User: How can a nanobody grip a surface where greasy helix side chains lie among charged and polar ones? The target is a putative pterin-4-alpha-carbinolamine dehydratase from Planctomycetota.

Target sequence: MTPEAPEELHVKNCISCSGEVPPLKGTDLDRLHIQIPKWSIEDEHHLSRKWSFKNFIEALDFVNQVAVIAEAEGHHPDISFSWGWVEIRIFTHKIDGLTESDFILAAKIQRVTEGDGECR

Starting nanobody: QVQLQESGGGSVQAGGSLRLSCVASGSILSPGVMDWYRQAPGKQRELVAGINLLGLPRYGDFVKGRFTISRDNAKNTVYLQMDSLKPEDTAVYYCAALVILRNGSLEDYWGHGTQVTVSS

Predicted structure:
């Protein structure tokens, strides 16, 4: 009954849209959420996280860096931003729900926005 | 091709100060997360300080307020201001970065290291 820790998400690559999988639910979500604790899971449907910034240009700079990461993964979030904030929502539009690819993207974004002292 | 180049190392008496610099160059979108590690002979490499994409710093426990990390994004440079140096700070100091490449990949790079020697 002791679940194994999930494999590290940040080293994985997202699955292409042509390789559909069923939506993750229940304990599968909880297992993956352990690796991305700063993200909220909403309605078993999407991941969300919001950041604050000093001004509009800093928010835009962050948006642009996230966009390039997402493009490399072939997995694209919904991004909202304005003066002083960015909100990112990640889900797999094709299945209208959550897949491992959503968690992989979230982990990569978390990796560049955390200062947790991960050893290299 | 990405390179990290450290500078500012050298010898100093206990109680003195040094400022290390690390410049990231090459085809990068952003130096991403920039860290300083150190390794003394016979010891494990340890995090000294890091600064993430958002500009949030973190420090190893042994720093105790003596060192300050900062970054200049326009120059792709990270700095480590080291004050109140002690002989136990003697080590090779390495710059490391989780770089965001222009193609959006996240990749780790390491500099060659710079020697810091603190005399009694």
């Amino acid at each position: 009954m002791t679940p194994e820790a999930p494999e590290e998400l940040h080293v994985k690559n997202c699955i292409s849209c042509s390789g559909e999988v069923p939506p993750l639910k229940g304990t599968d979500l909880d297992r993956l959420h352990i690796q991305i604790p700063k993200w909220s899971i909403e309605d078993e449907h999407h991941l969300s996280r919001k950041w604050s910034f000093k001004n509009f240009i800093e928010a835009l700079d962050f948006v642009n860096q996230v966009a390039v990461i997402a493009e490399a993964e072939g997995h694209h979030p919904d991004i909202s931003f304005s003066w002083g904030w960015v909100e990112i929502r990640i889900f797999t539009h094709k299945i209208d729900g959550l897949t491992e690819s959503d968690f992989i993207l979230a982990a990569k974004i978390q990796r560049v926005t955390e200062g947790d002292g991960e050893c290299r | 091709q990405v390179q990290l180049q450290e500078s500012g190392g050298g010898s100093v008496q206990a109680g003195g100060s040094l400022r290390l610099s690390c410049v990231a160059s090459g085809s990068i979108l952003s130096p991403g997360v920039m860290d300083w590690y150190r390794q003394a002979p016979g010891k494990q490499r340890e995090l000294v300080a890091g600064i993430n994409l958002l500009g949030l710093p973190r420090y190893g426990d042994f720093v105790k307020g003596r060192f300050t990390i900062s970054r200049d994004n326009a120059k792709n440079t990270v700095y480590l201001q080291m004050d109140s140096l002690k002989p136990e700070d003697t080590a090779v100091y390495y710059c490391a970065a989780l770089v965001i490449l222009r193609n959006g990949s996240l990749e780790d790079y390491w500099g060659h290291g710079t020697q810091v020697t603190v005399s009694s």

Model: It has to cover nonpolar patches while giving buried polar groups a partner. Every structure and binding effect described here is a computational prediction, not a measurement. Numbering runs sequentially along each chain, with no antibody scheme, and residues are the binder's unless assigned to the target.

User: In CDR3, I100 rests against target I69. Would I100->L change binding?

Model: Yes, predicted binding is weaker, so the start remains the baseline. Leucine reaches target V68 as well, and new hydrogen bonds appear elsewhere, but D108 loses its salt bridge to target R111. That loss may outweigh the gains.

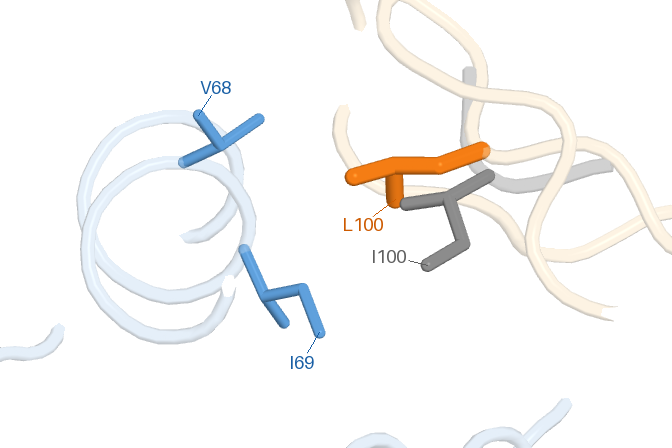
I100->L beside target V68 and I69, with the old binder overlaid on the new pose; the old side chain is gray, the new one orange and target residues blue. These views use one predicted model apiece and draw its polar contacts as dashes; only those that persist from model to model count as bonds in the text.

User: R58 in CDR2 lies on target G115, I100 meets target I69, and R102 in CDR3 grazes target V68. Is R58->K + I100->L + R102->L a stronger or weaker binder?

Model: A weaker one, as modelled. No reliable binding arrangement emerges, and the blame cannot be divided among the replacements.

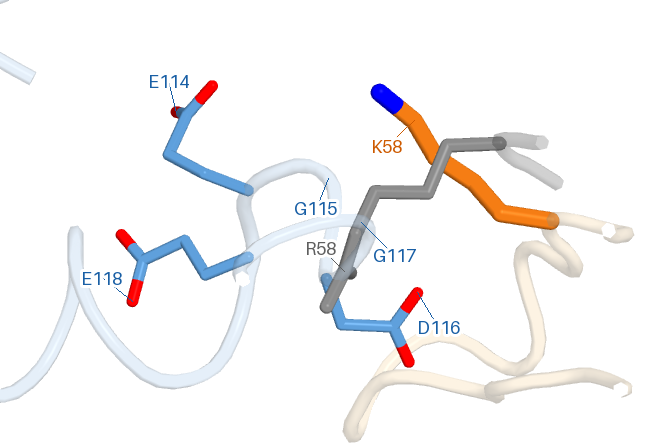
R58->K near target residues E114 through E118.

User: G32 in CDR1 has no lasting target contact. Is G32->V a gain, a loss or neutral?

Model: A large predicted loss, with no dependable pose. Valine restricts the backbone more than glycine, which might matter in this version of the loop, but the contacts offer no explanation.

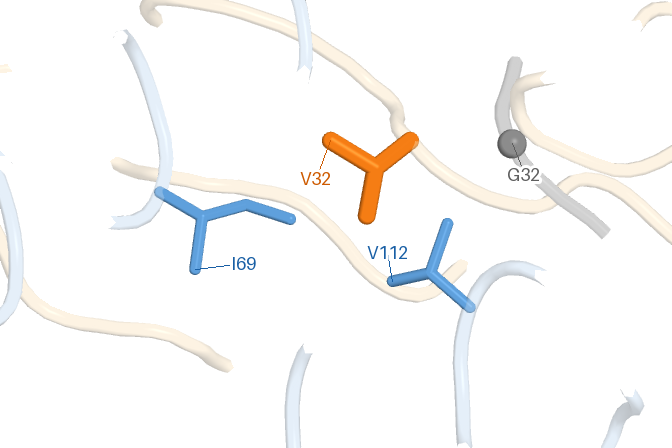
G32->V near target I69 and V112.

User: In CDR3, L98 lies against target R111, N103 brushes target V68 and A72, and L106 covers target I69, K108 and V112. How would L98->Q + N103->F + L106->V fare?

Model: Far worse than the baseline, by prediction, and its placement is uncertain. Making one leucine polar and shortening another could thin the nonpolar contact, though no replacement is isolated.

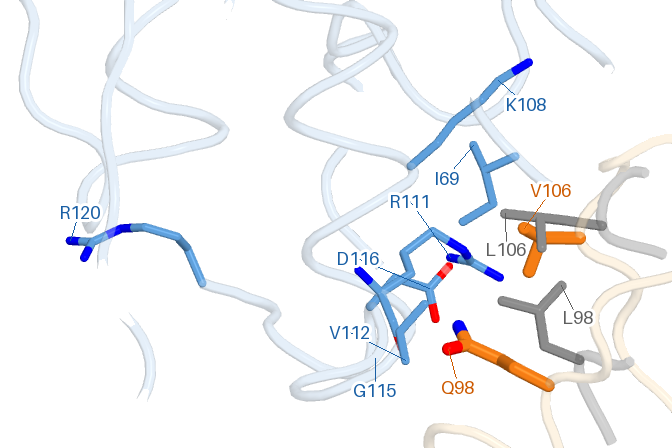
L106->V and L98->Q near target I69, K108, R111 and V112.

User: N52 in CDR2 touches target T113 and hydrogen-bonds to its backbone. Does N52->L bind more strongly or more weakly?

Model: Much more weakly in the model, which finds no settled pose. Leucine is similar in size but cannot make that hydrogen bond, so the amide probably matters.

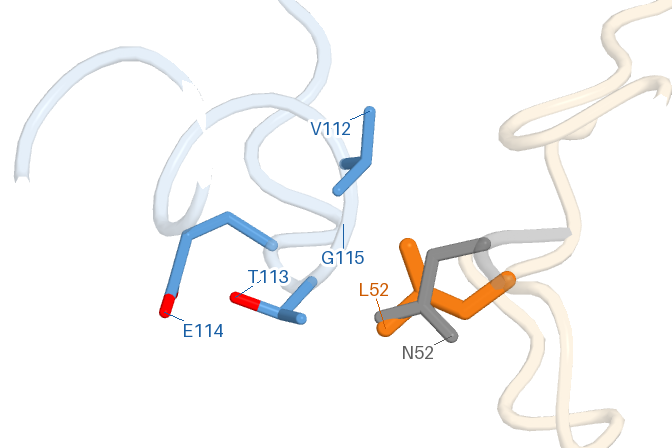
N52->L overlaid on the earlier pose, near target V112, T113 and E114.

User: L56 in CDR2 makes no steady contact, while N103 and L106 sit as before. Would L56->E + N103->D + L106->K alter binding?

Model: Yes, it is predicted to be far weaker, without a trustworthy pose. Lysine near target K108 and R111 could be repelled, but the new acids may also contribute.

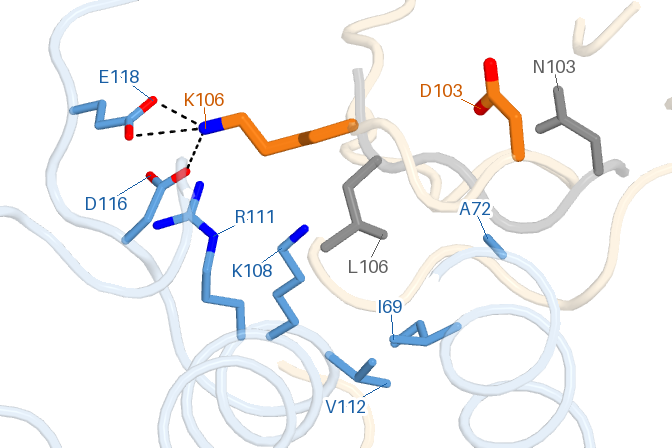
L106->K and N103->D near target I69, A72, K108 and R111.

User: L29 in CDR1 lies on target Q65 and V68, G32 has no steady partner, and R102 skims target V68. Which describes L29->F + G32->V + R102->P, stronger or weaker?

Model: Stronger, as predicted, and it becomes the baseline. The pose shifts: F29 spreads over target N64, Q65 and V68, V32 takes over from V33 against target V112, and P102 still only skims the surface. S30 now uses its backbone to hydrogen-bond to target D61 and Q65, and framework N73 bonds to target E58. Since valine alone did badly, its effect evidently depends on its companions.

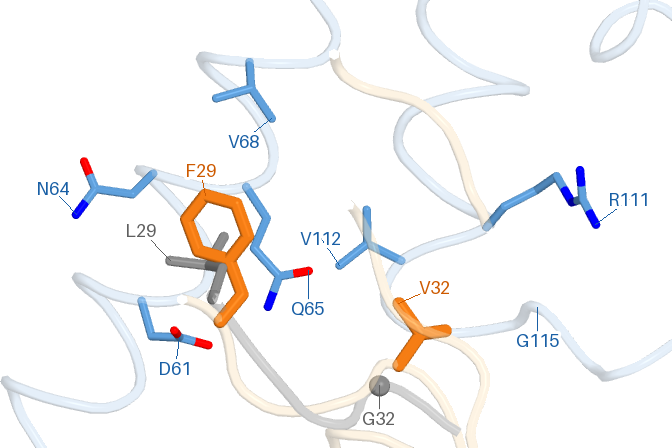
L29->F and G32->V near target N64, Q65, V68 and V112, with the old binder overlaid on the new pose.

User: V32 now meets target V112. L53 in CDR2 lightly touches the area around target F62, and L98 grazes target G115, D116 and R120. Is V32->L + L53->H + L98->Q a gain, a loss or neutral?

Model: A large computed loss, with no convincing pose. Leucine may crowd position 32, or the polar replacements may suit their surroundings poorly; this round cannot say which.

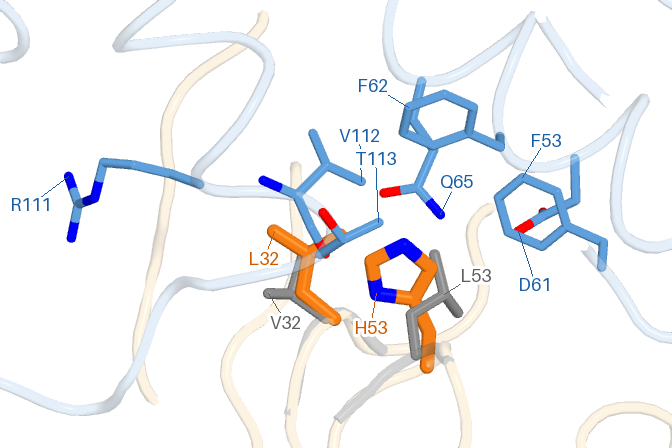
L53->H and V32->L overlaid on the earlier pose, near target F53, F62, Q65 and V112.

User: D108 in CDR3 forms a salt bridge with target R120. How would the binder fare with D108->Y?

Model: Likely worse than the baseline, the prediction says. Tyrosine still lies against target R120 but cannot pair with its charge, which is the probable cost. Framework Y37 also leaves that arginine, and N73 loses its bond to target E58.

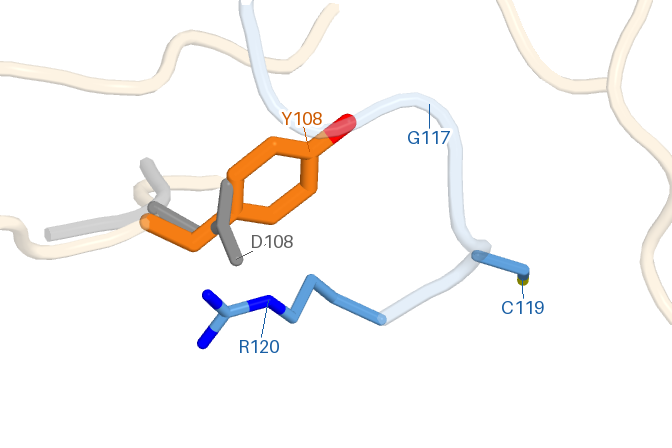
D108->Y near target G117, C119 and R120.

User: I100 now touches target Q65, I69 and V112. On this baseline, is I100->L stronger or weaker?

Model: Stronger in the prediction, so it is carried forward. Leucine keeps target Q65 and I69 and trades target V112 for V68. The salt bridge lost in the first round is already absent here, which may explain why the same replacement now helps.

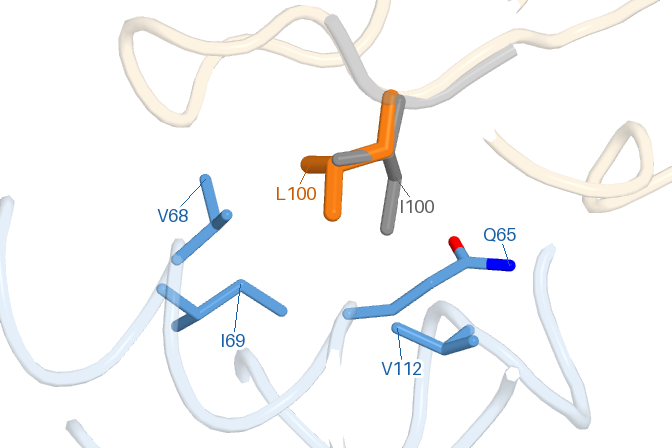
I100->L near target Q65, V68, I69 and V112.

User: S30 bonds through its backbone to target D61 and Q65. Would S30->A make any difference?

Model: Yes, modelled binding is far weaker, and no firm pose is found. Alanine retains the backbone groups involved, so the contacts do not account for this.

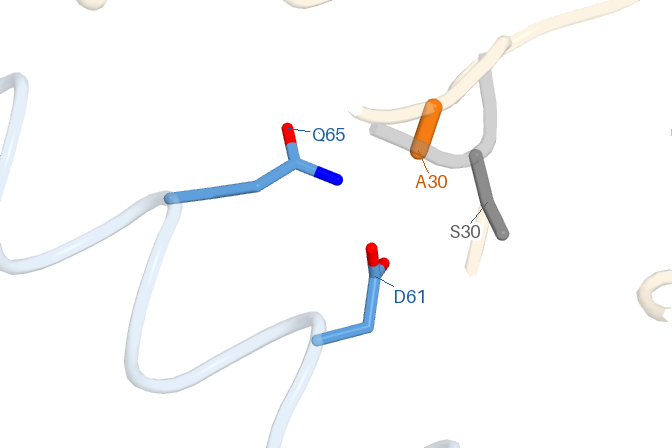
S30->A overlaid on the earlier pose, near target D61 and Q65.

User: F29 covers target N64, Q65 and V68, L98 just reaches target R120, and L106 lies on target R111. Is F29->L + L98->K + L106->R a stronger binder or a weaker one?

Model: A weaker one, computationally. K98 gains a salt bridge to target D116, but L29 misses target V68, V32 loses target V112, and R106 brings positive charge close to target R111. Lost packing and repulsion plausibly outweigh the new pairing.

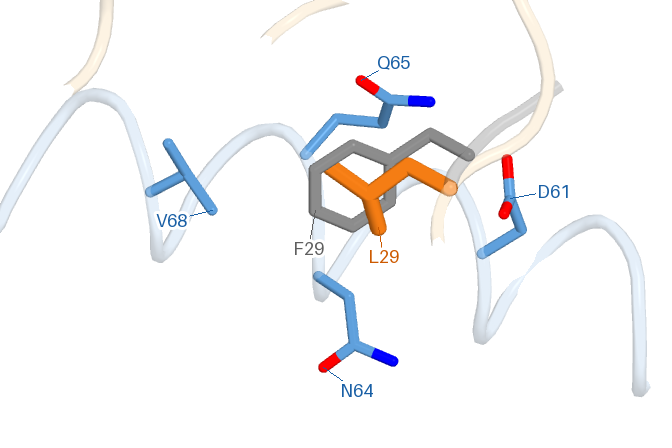
F29->L near target D61, N64, Q65 and V68.

User: With S30 still bonded to target D61 and Q65, is S30->Y a gain, a loss or neutral?

Model: A large predicted loss, leaving the pose unresolved. A ring may not fit where the backbone approaches the helix so closely, although alanine's result shows that bulk cannot be the whole story.

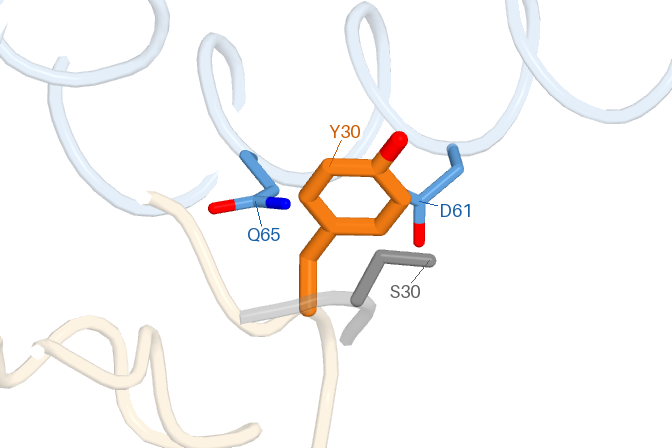
S30->Y overlaid on the earlier pose, near target D61 and Q65.

User: S30 has the same partners, and R58 now forms a salt bridge with target D116. How would S30->M + R58->H fare?

Model: It is expected to do far worse, and it has no reliable pose. Methionine may crowd the helix, and mostly neutral histidine is a poor substitute in a salt bridge. Either could be responsible.

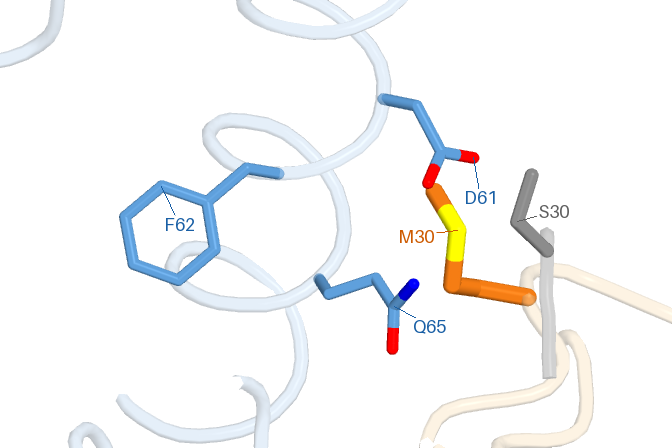
S30->M overlaid on the earlier pose, near target D61, F62 and Q65.

User: V32 sits against target V112, and R58 pairs with target D116. Stronger or weaker for V32->N + R58->K?

Model: Weaker, as modelled. N32 hydrogen-bonds to target Q65 and the backbone of target V112, while K58 bonds to the backbone of target G117 and E118. Those gains apparently do not repay the loss of the salt bridge and of S30's backbone bonds.

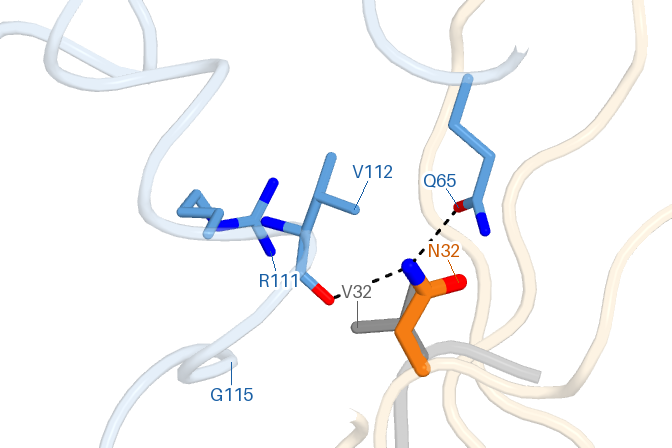
V32->N near target Q65, R111, V112 and G115.

User: S30 holds target D61 and Q65 through its backbone, and G104 in CDR3 hovers by target V68 and A72. Would S30->A + G104->A change binding?

Model: Yes, predicted binding is stronger, and this becomes the baseline. A30 keeps the backbone bonds, and A104 settles against target V68. As S30->A alone did badly, G104->A appears to make the difference, perhaps by adding nonpolar contact or steadying the loop, though it is never tested alone.

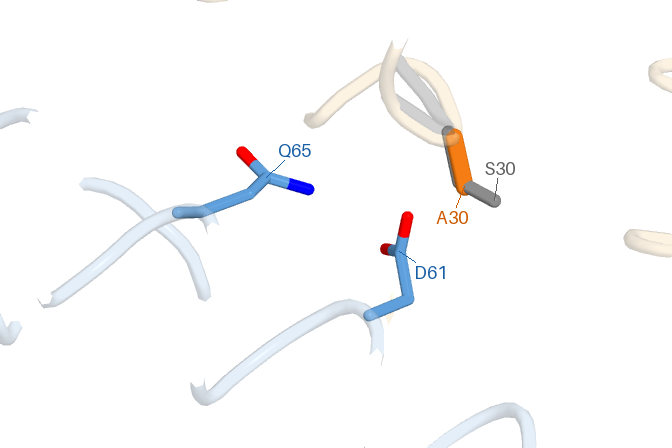
S30->A near target D61 and Q65.

User: Which design is best overall, and what does this target want?

Model: The best carries L29->F + S30->A + G32->V + I100->L + R102->P + G104->A. It is predicted to bind far better than the start, with a confidently modelled interface.

Final sequence: QVQLQESGGGSVQAGGSLRLSCVASGSIFAPVVMDWYRQAPGKQRELVAGINLLGLPRYGDFVKGRFTISRDNAKNTVYLQMDSLKPEDTAVYYCAALVLLPNASLEDYWGHGTQVTVSS

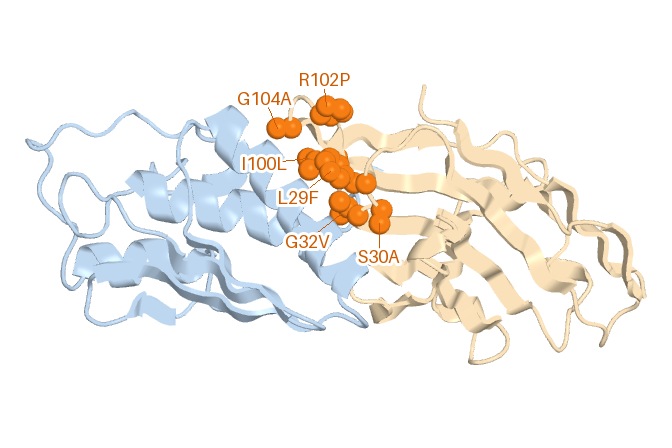
The final complex, with the target pale blue, the binder pale orange and side chains that differ from the start as orange spheres.

The predictions favor nonpolar cover for the target helix bearing Q65, V68 and I69: an aromatic ring at binder position 29, leucine at 100 and alanine at 104. Nearby, V32 meets target V112, L54 rests on target W51, F53 and T113, and L106 lies along target R111.

They also favor keeping the polar anchors: the N52 amide for the backbone of target T113, N73 for target E58, and the acids D35 and D108 for target R120, which Y37 and W110 flank. Position 30 suits a small residue whose backbone can reach target D61 and Q65, with alanine succeeding only alongside A104.

They argue against bulk at 30, removing the polar group at 52 or the charge at 108 and, less certainly, positive charge at 106. The replacements at 30, 32 and 100 all change their predicted effect with context, so each needs judging together with the rest of the binder.